# Side-chain replacements in a nanobody against an inhibitor I9 domain protein

Target, an inhibitor I9 domain-containing protein from Omphalotaceae: MSNYIISFKDTATPEQIQEFQNEVTSGGGELKHTFKLNPGFSAKIQPQTLQAFKEKASLSDSIIASIEEDGVVTTQ

Starting nanobody (VHH): QVQLQESGGGLVAAGGSLRLSCAASGNTSGIHTMGWYRQAPGKERELVASITLLGITNYADSVKGRFTISRDNAKNTVYLAMASLKPEDTAVYYCAARKKPVDNLAYITEGDWDYWGQGTQVTVSS

The predicted pose of the binder on its target:
């Protein structure tokens, strides 16, 4: 289970972003950070959940801007 | 405040297929998780399958590979496609729904569901 960064278009509402965050935890993943400066979050995401997010991102009216695998991060 | 109405049950020969539907009505805003349970005569009710708003699924081991849960969020409807049916699949099938997300779908228990349907009978003959 890897860390991912999910970024959203500026048209995304907080409620829409929350729905994706809820799916991360319902799928057995773990939320890490919710970004303040850009709409998005980082999380550990299970493969089934990641596939569902990728399918949503491929839709023409998707609010997802990008899905990126996060590298190993050394905490301070 | 939410009503669940199952349909699609009936009598089918072993090896056959059925598709159950469950339509939610009333104050349906915020329904996150839906699922199917079944209860055979003389047995406790058991989870068959569950599905989240974005399509994350969980299945009982006894139905994996034969049953498929799906949902149509625009219609607030959940489906159970049942294939390769066996006599031991004979039961009353119940639809269930929950408004709040669950932290891990694999750990959902019978007490976590907010709403239940009346049930639909599925009978599989040999």
């Amino acid at each position: 289970m890897s860390n991912y960064i999910i970024s959203f278009k500026d048209t995304a509402t907080p409620e829409q972003i929350q729905e994706f965050q809820n799916e991360v935890t319902s799928g057995g993943g773990e939320l890490k950070h919710t970004f303040k400066l850009n709409p998005g979050f980082s999380a550990k995401i299970q493969p089934q959940t990641l596939q569902a997010f990728k399918e949503k991102a491929s839709l023409s009216d998707s609010i997802i801007a990008s899905i990126e695998e996060d590298g190993v991060v050394t905490t301070q | 405040q939410v009503q669940l109405q199952e349909s699609g049950g009936g009598l089918v020969a072993a090896g056959g297929s059925l598709r159950l539907s469950c339509a939610a009505s009333g104050n349906t805003s915020g329904i996150h998780t839906m699922g199917w349970y079944r209860q055979a005569p003389g047995k406790e009710r058991e989870l068959v399958a569950s599905i989240t708003l974005l399509g994350i699924t969980n299945y009982a081991d006894s139905v994996k590979g034969r049953f498929t849960i799906s949902r149509d969020n625009a219609k607030n409807t959940v489906y159970l496609a049942m294939a390769s049916l066996k006599p031991e699949d004979t039961a009353v099938y119940y639809c269930a729904a929950r408004k709040k997300p669950v932290d891990n779908l694999a750990y959902i228990t019978e007490g976590d569901w907010d709403y239940w349907g009346q049930g639909t009978q599925v009978t599989v003959s040999s």

The site comprised two helical stretches of the target, E19 to G27 and Q48 to K56, and the loop residue G28. The binder's CDR2 met both stretches, CDR1 reached target E23, and CDR3 lay along target N22 to G28. Residues are numbered sequentially along each chain, not by an antibody scheme.

All structures and binding effects described here were computed, and none was measured. Each variant was built on the best design so far and compared with it.

## CDR3 and the edges of CDR2

The first replacement was P101V, at a CDR3 proline that packed against target N22. Predicted engagement of the target waned sharply, and no reliable bound structure emerged. Proline restricts the backbone, so valine may have loosened the loop.

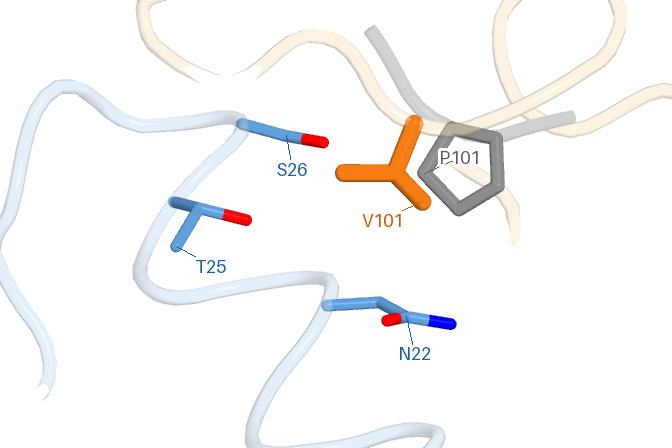
P101V near target N22, T25 and S26, with the old side chain gray, the new one orange and target residues blue. Only one of the repeated predictions is pictured each time, with dashes for its possible hydrogen bonds; the discussion ignores those that don't recur across predictions.

The next variant combined T52I, I56K and D103E. T52 had hydrogen-bonded to target E23, I56 had packed against target Q48 and T49, and D103 had grazed target T25 and S26. Modelled affinity was far lower than before, with no dependable binding geometry. Isoleucine lacks threonine's hydroxyl and lysine adds charge to a packing contact, but the effects could not be separated.

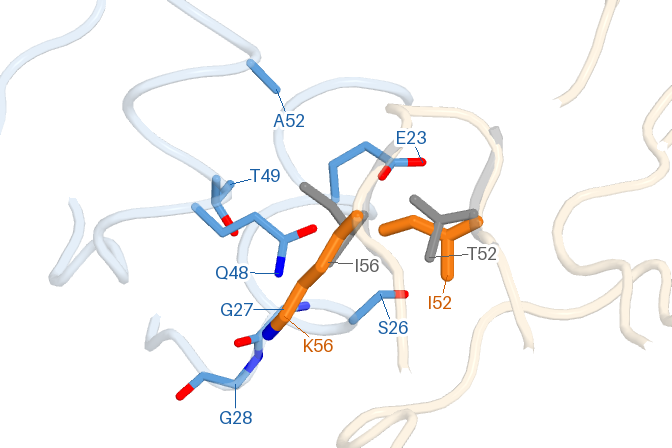
T52I and I56K, overlaid on the earlier pose, near target E23, S26, Q48 and T49.

I56V shortened the side chain against target Q48 and T49, while R98L replaced a CDR3 arginine with no lasting target contact. The predicted complex was much looser than with the best design so far and could not be placed reliably. The contacts did not explain so large an effect.

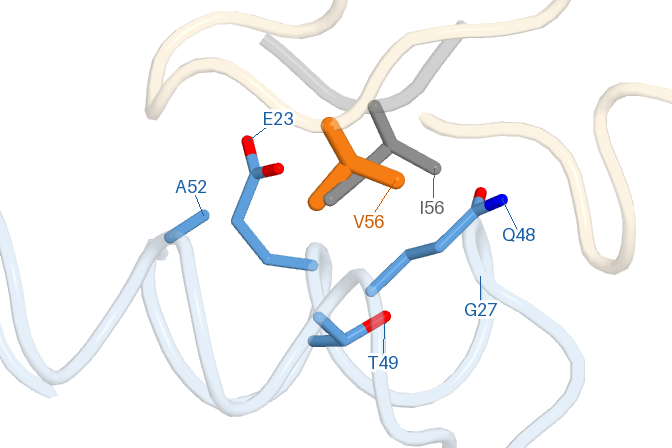
I56V near target E23, G27, Q48 and T49.

D103Y, at the light contact with target T25 and S26, accompanied L105N, at a residue whose backbone hydrogen-bonded to that of target S26. The pair was predicted to diminish affinity greatly, leaving the bound arrangement uncertain. Either added bulk or the loss of a nonpolar side chain could have disturbed CDR3.

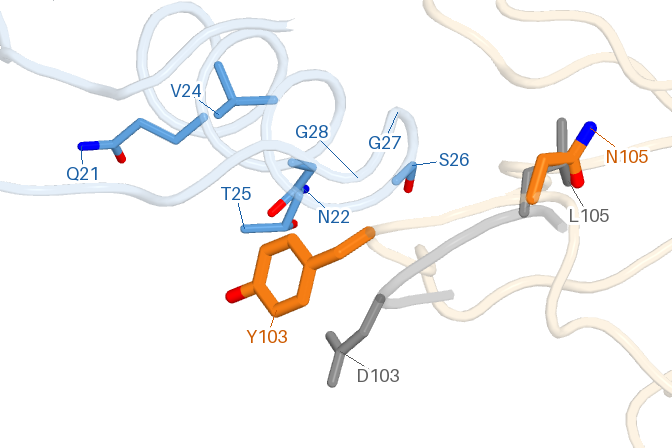
D103Y and L105N, overlaid on the earlier pose, near target T25, S26 and G28.

P101L and D103S altered the residues lying against target N22 and skimming target T25 and S26, respectively. Computed engagement fell steeply, without a credible complex. Given P101V, losing the proline was a plausible cause, although D103S may have contributed.

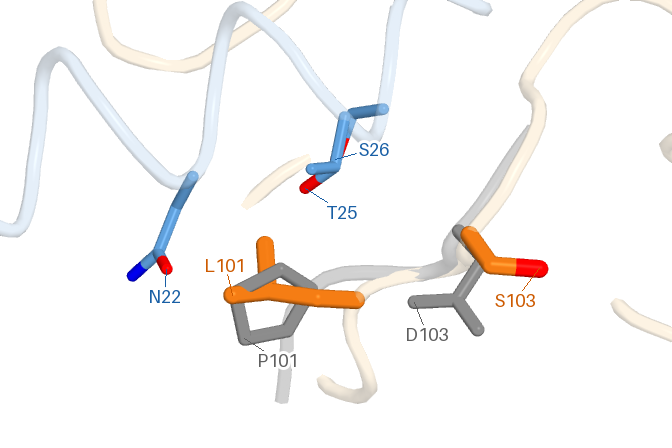
P101L and D103S near target N22, T25 and S26.

L105R alone changed the residue that paired its backbone with target S26. The model suggested far lower affinity and gave no trustworthy placement. Arginine retains the backbone groups for that bond, so its length or charge may have displaced the loop.

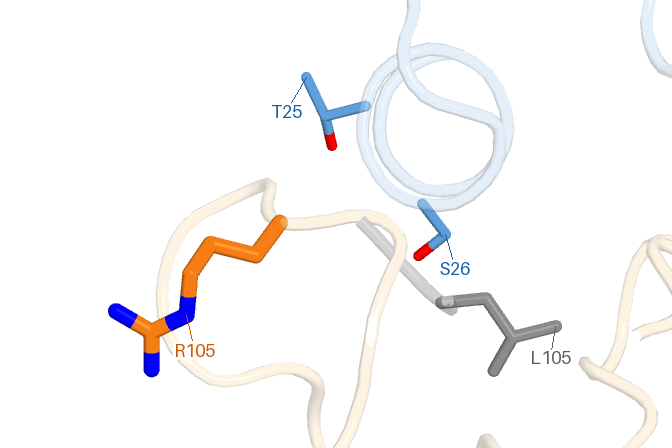
L105R, overlaid on the earlier pose, near target T25 and S26.

## CDR2 on the helices and CDR3 near the target loop

I56Y put an aromatic ring where isoleucine had rested on target Q48 and T49. The modelled complex was considerably looser, and its geometry was unresolved. The space beside those residues was probably too narrow for tyrosine.

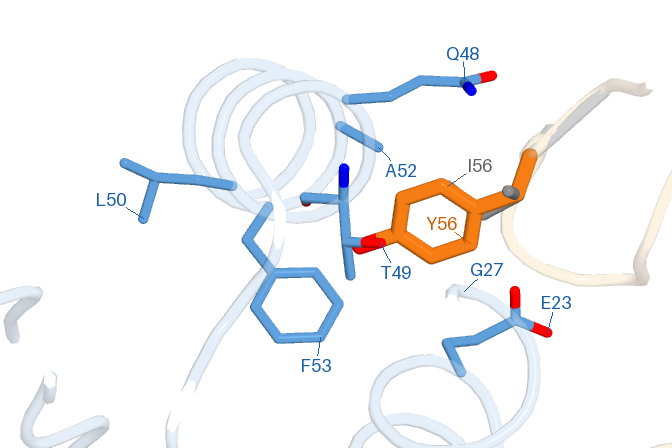
I56Y, overlaid on the earlier pose, near target E23, G27, Q48 and T49.

L54F, R98L and L105I were introduced together. L54 had packed against target F20, E23 and F53, with a backbone hydrogen bond to E23. R98 had no stable contact, and L105 shared a backbone bond with target S26. The combination was predicted to enhance affinity greatly and became the best design so far.

F54 kept the leucine's contacts and also reached target E19 and K56. I105 kept its bond and added packing on target S26, I56 gained contact with target E23 and G27, and L98 stayed clear of the target. The phenyl ring plausibly filled the space between the helices more completely, though no replacement was isolated.

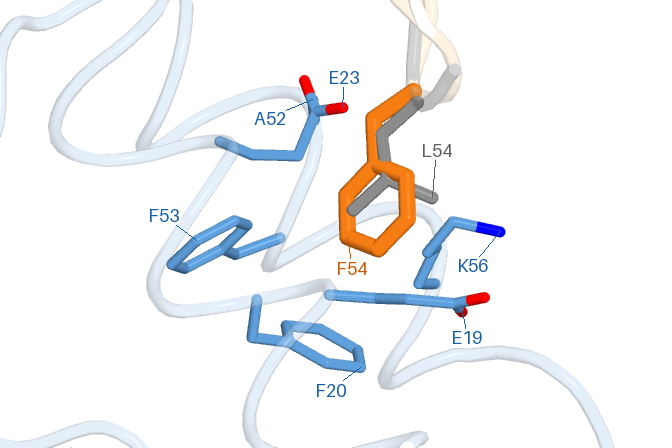
L54F near target E19, F20, E23, F53 and K56.

L53R and G55L flanked the new phenylalanine. L53 had packed on target E19 and bonded through its backbone to target E23, while G55 had brushed target Q48. Predicted engagement dropped severely, and no convincing complex formed. Although arginine might complement these glutamates, it could have lost leucine's packing, or replacing glycine could have strained the CDR2 turn.

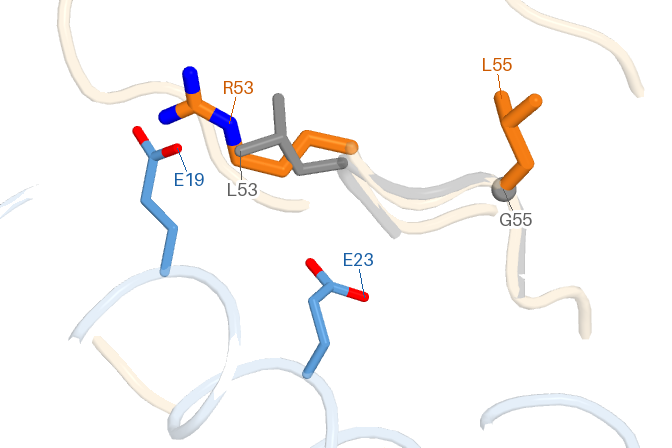
L53R and G55L, overlaid on the earlier pose, near target E19 and E23.

N104H replaced a CDR3 asparagine lying against target G28. The model suggested lower affinity than before. Histidine kept that contact, but I105 no longer packed on target S26, perhaps because the ring shifted the loop.

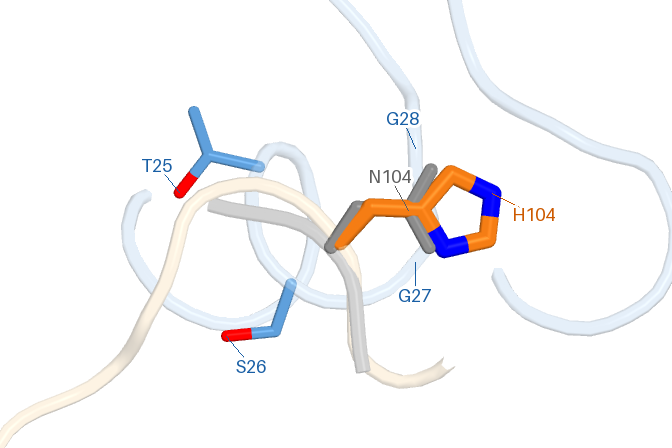
N104H near target T25, S26, G27 and G28.

L53F changed the leucine that met target E19 and E23, and D103L changed the aspartate skimming target T25, S26 and G28. The resulting complex was predicted to be looser. F53 of the binder kept the backbone bond to target E23 but lost packing on E19, and L103 made only glancing contact. V102 lost its backbone bond to target S26. Binder H32 gained packing on target N22 and E23 and a bond to S26, which apparently did not compensate.

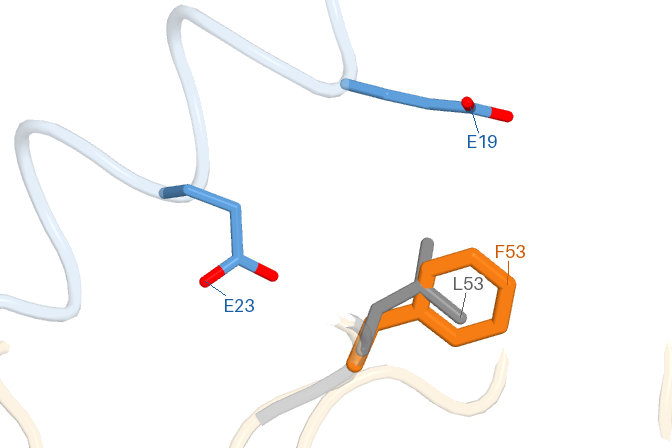
L53F near target E19 and E23.

## The surface around target E23, S26 and Q48

T52N exchanged the threonine bonded to target E23 for another polar residue. It was predicted to diminish affinity drastically, with no settled binding mode. Asparagine can donate hydrogen bonds, so the shape and reach of threonine probably mattered as well as its polarity.

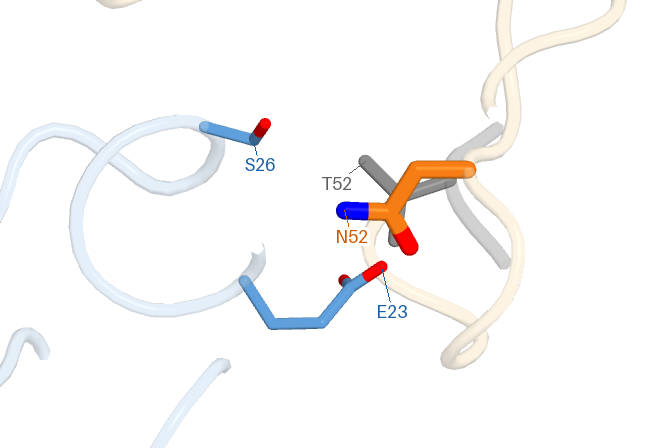
T52N, overlaid on the earlier pose, near target E23 and S26.

I56V returned, this time with V102P. I56 now packed against target E23, G27, Q48 and T49, and the V102 backbone bonded to target S26. Computed engagement intensified, and both replacements were carried forward.

V56 retained only the contacts with target Q48 and T49. P102 kept the backbone bond and added packing on target S26, while I105 lost its own packing there. Proline may have stiffened CDR3 in a suitable shape. I56V and R98L, unfavorable as a pair in the starting design, now coexisted, suggesting that their effects depended on the surrounding residues.

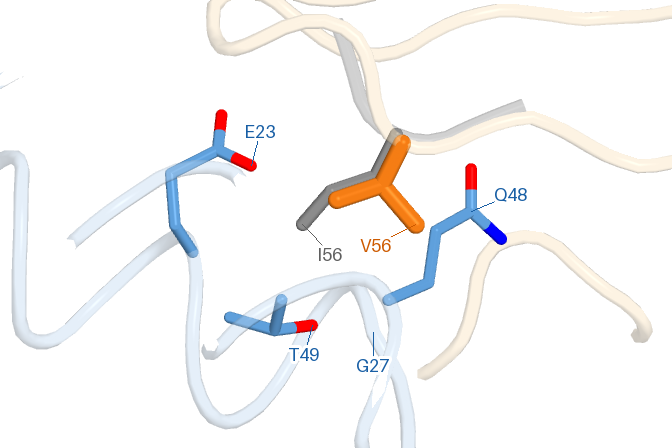
I56V near target E23, G27, Q48 and T49.

The next variant carried F54L, P102G and D112Y. F54 had spanned both target helices, P102 had packed on and bonded to target S26, and D112 in CDR3 had no persistent contact. The model suggested far lower affinity and could not position the binder with confidence. A smaller anchor and a more flexible CDR3 were plausible causes, though D112Y could not be excluded.

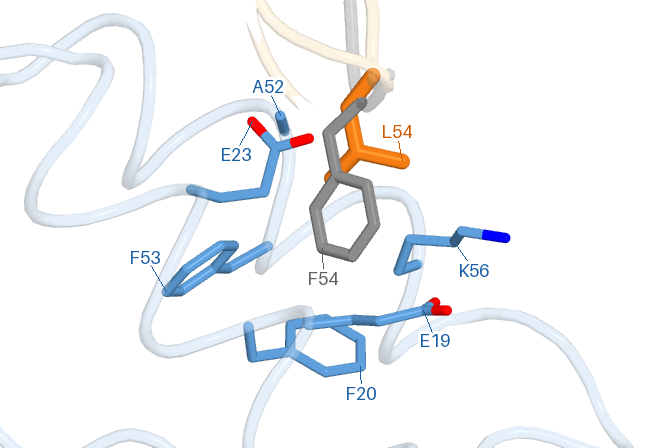
F54L near target E19, F20, E23, F53 and K56.

F54W, V56T and T57Y remodelled CDR2. F54 had sat against target F20, F53 and their neighbors, V56 had packed on target Q48 and T49, and T57 had bonded to Q48 through backbone and side chain. The predicted complex was much looser, with no reliable structure. Larger rings may have crowded the interface, or a hydroxyl may have suited position 56 poorly.

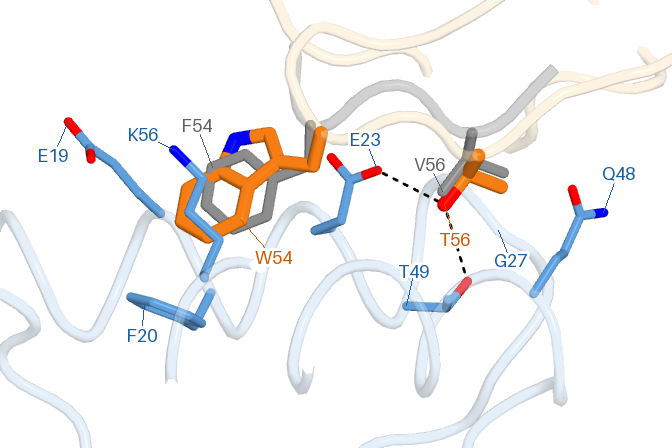
F54W and V56T near target F20, E23, Q48, T49 and K56.

P102V restored valine at the contact with target S26, alongside D103L at the light contact with target T25 and S26. The pair was predicted to reduce affinity heavily, leaving the binder's placement in doubt. Both residues had appeared together in an earlier modelled complex, so their cost probably depended on context.

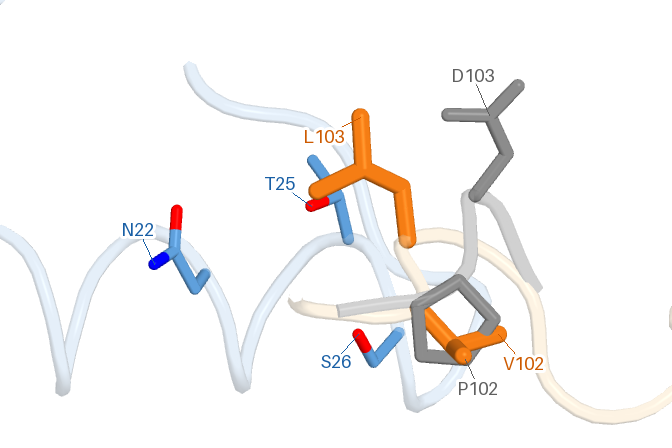
P102V and D103L, overlaid on the earlier pose, near target N22, T25 and S26.

T52R placed a positive charge where threonine had bonded to target E23. Modelled engagement waned dramatically, and no credible arrangement was found. Despite the complementary charge, arginine was probably too long for a position where isoleucine and asparagine had also fared poorly.

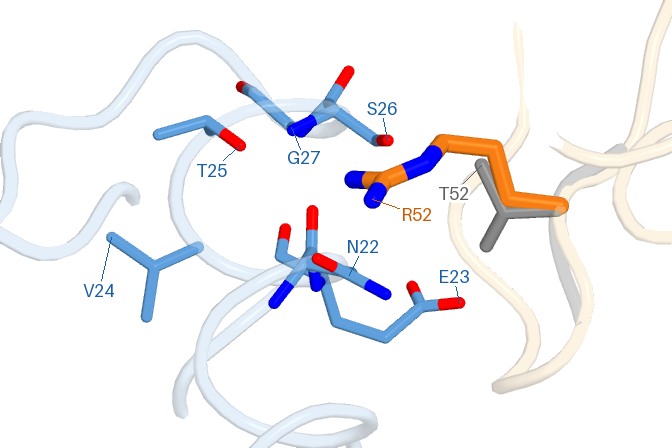
T52R, overlaid on the earlier pose, near target N22, E23 and S26.

T57H and P102R replaced the residues bonded to target Q48 and S26, respectively. The model left affinity about where it was, and neither replacement was kept. H57 preserved the hydrogen bonding to target Q48 and added packing. R102 kept its backbone bond but lost packing on target S26, which I105 regained, while N104 formed backbone bonds with target T25 and S26. These gains may have offset the loss of proline.

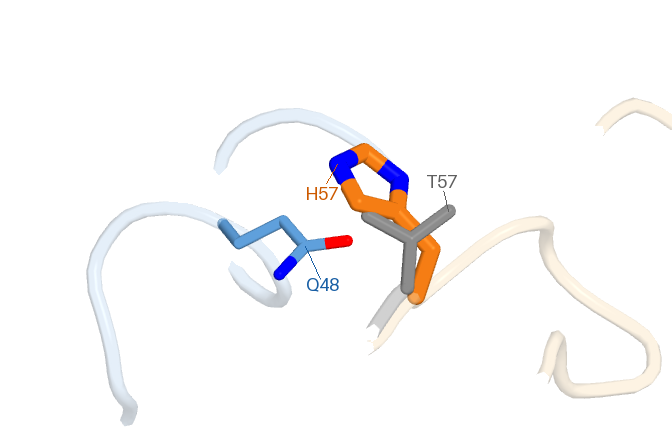
T57H near target Q48.

H32N replaced the CDR1 histidine that hydrogen-bonded to target E23. The complex was predicted to be tighter than with the best design so far, and the replacement was kept. N32 made no lasting target contact, so the contacts did not explain the gain. Possibly the smaller side chain eased crowding near target E23.

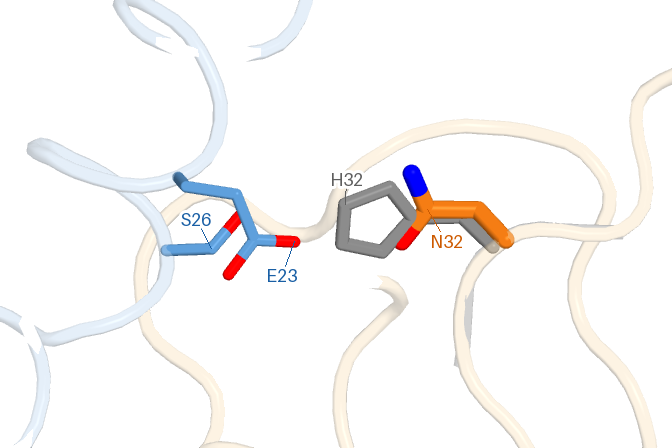
H32N near target E23 and S26.

## The resulting interface

The best design overall carried H32N, L54F, I56V, R98L, V102P and L105I. Its interface was modelled with confidence, and its predicted binding was far better than that of the starting nanobody.

Final sequence: QVQLQESGGGLVAAGGSLRLSCAASGNTSGINTMGWYRQAPGKERELVASITLFGVTNYADSVKGRFTISRDNAKNTVYLAMASLKPEDTAVYYCAALKKPPDNIAYITEGDWDYWGQGTQVTVSS

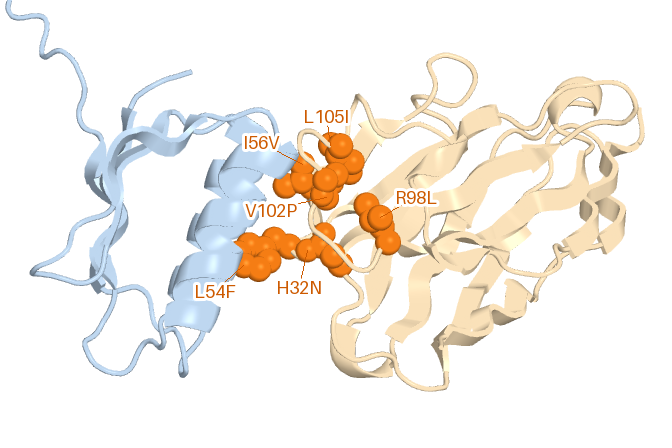
The final complex, with the target pale blue, the binder pale orange and side chains differing from the start as orange spheres.

The predictions favored an interface centered on CDR2. Target E23 was served by the small hydroxyl side chain of T52 and the backbones of binder residues 53 and 54. Leucine at 53 packed on target E19, and phenylalanine at 54 bridged the helices near target F20 and F53. A compact aliphatic residue at 56 met target Q48 and T49, while threonine or histidine at 57 bonded to Q48.

In CDR3, the predictions favored proline at 101 against target N22 and backbone bonds from 102 and 105 to target S26. The best design used proline at 102, although arginine was tolerated alongside H57, and a branched nonpolar residue at 105. In CDR1, asparagine was preferred to histidine at 32.

The predictions disfavored replacing T52 or P101, tyrosine at 56, histidine at 104 and arginine at 105. Tryptophan at 54 and changes at 53, 55 or 103 occurred only in unfavorable combinations, so the evidence against each was weaker. No variant that added positive charge beside target E19 or E23 improved predicted binding, suggesting that this acidic surface rewarded close fit more than opposite charge.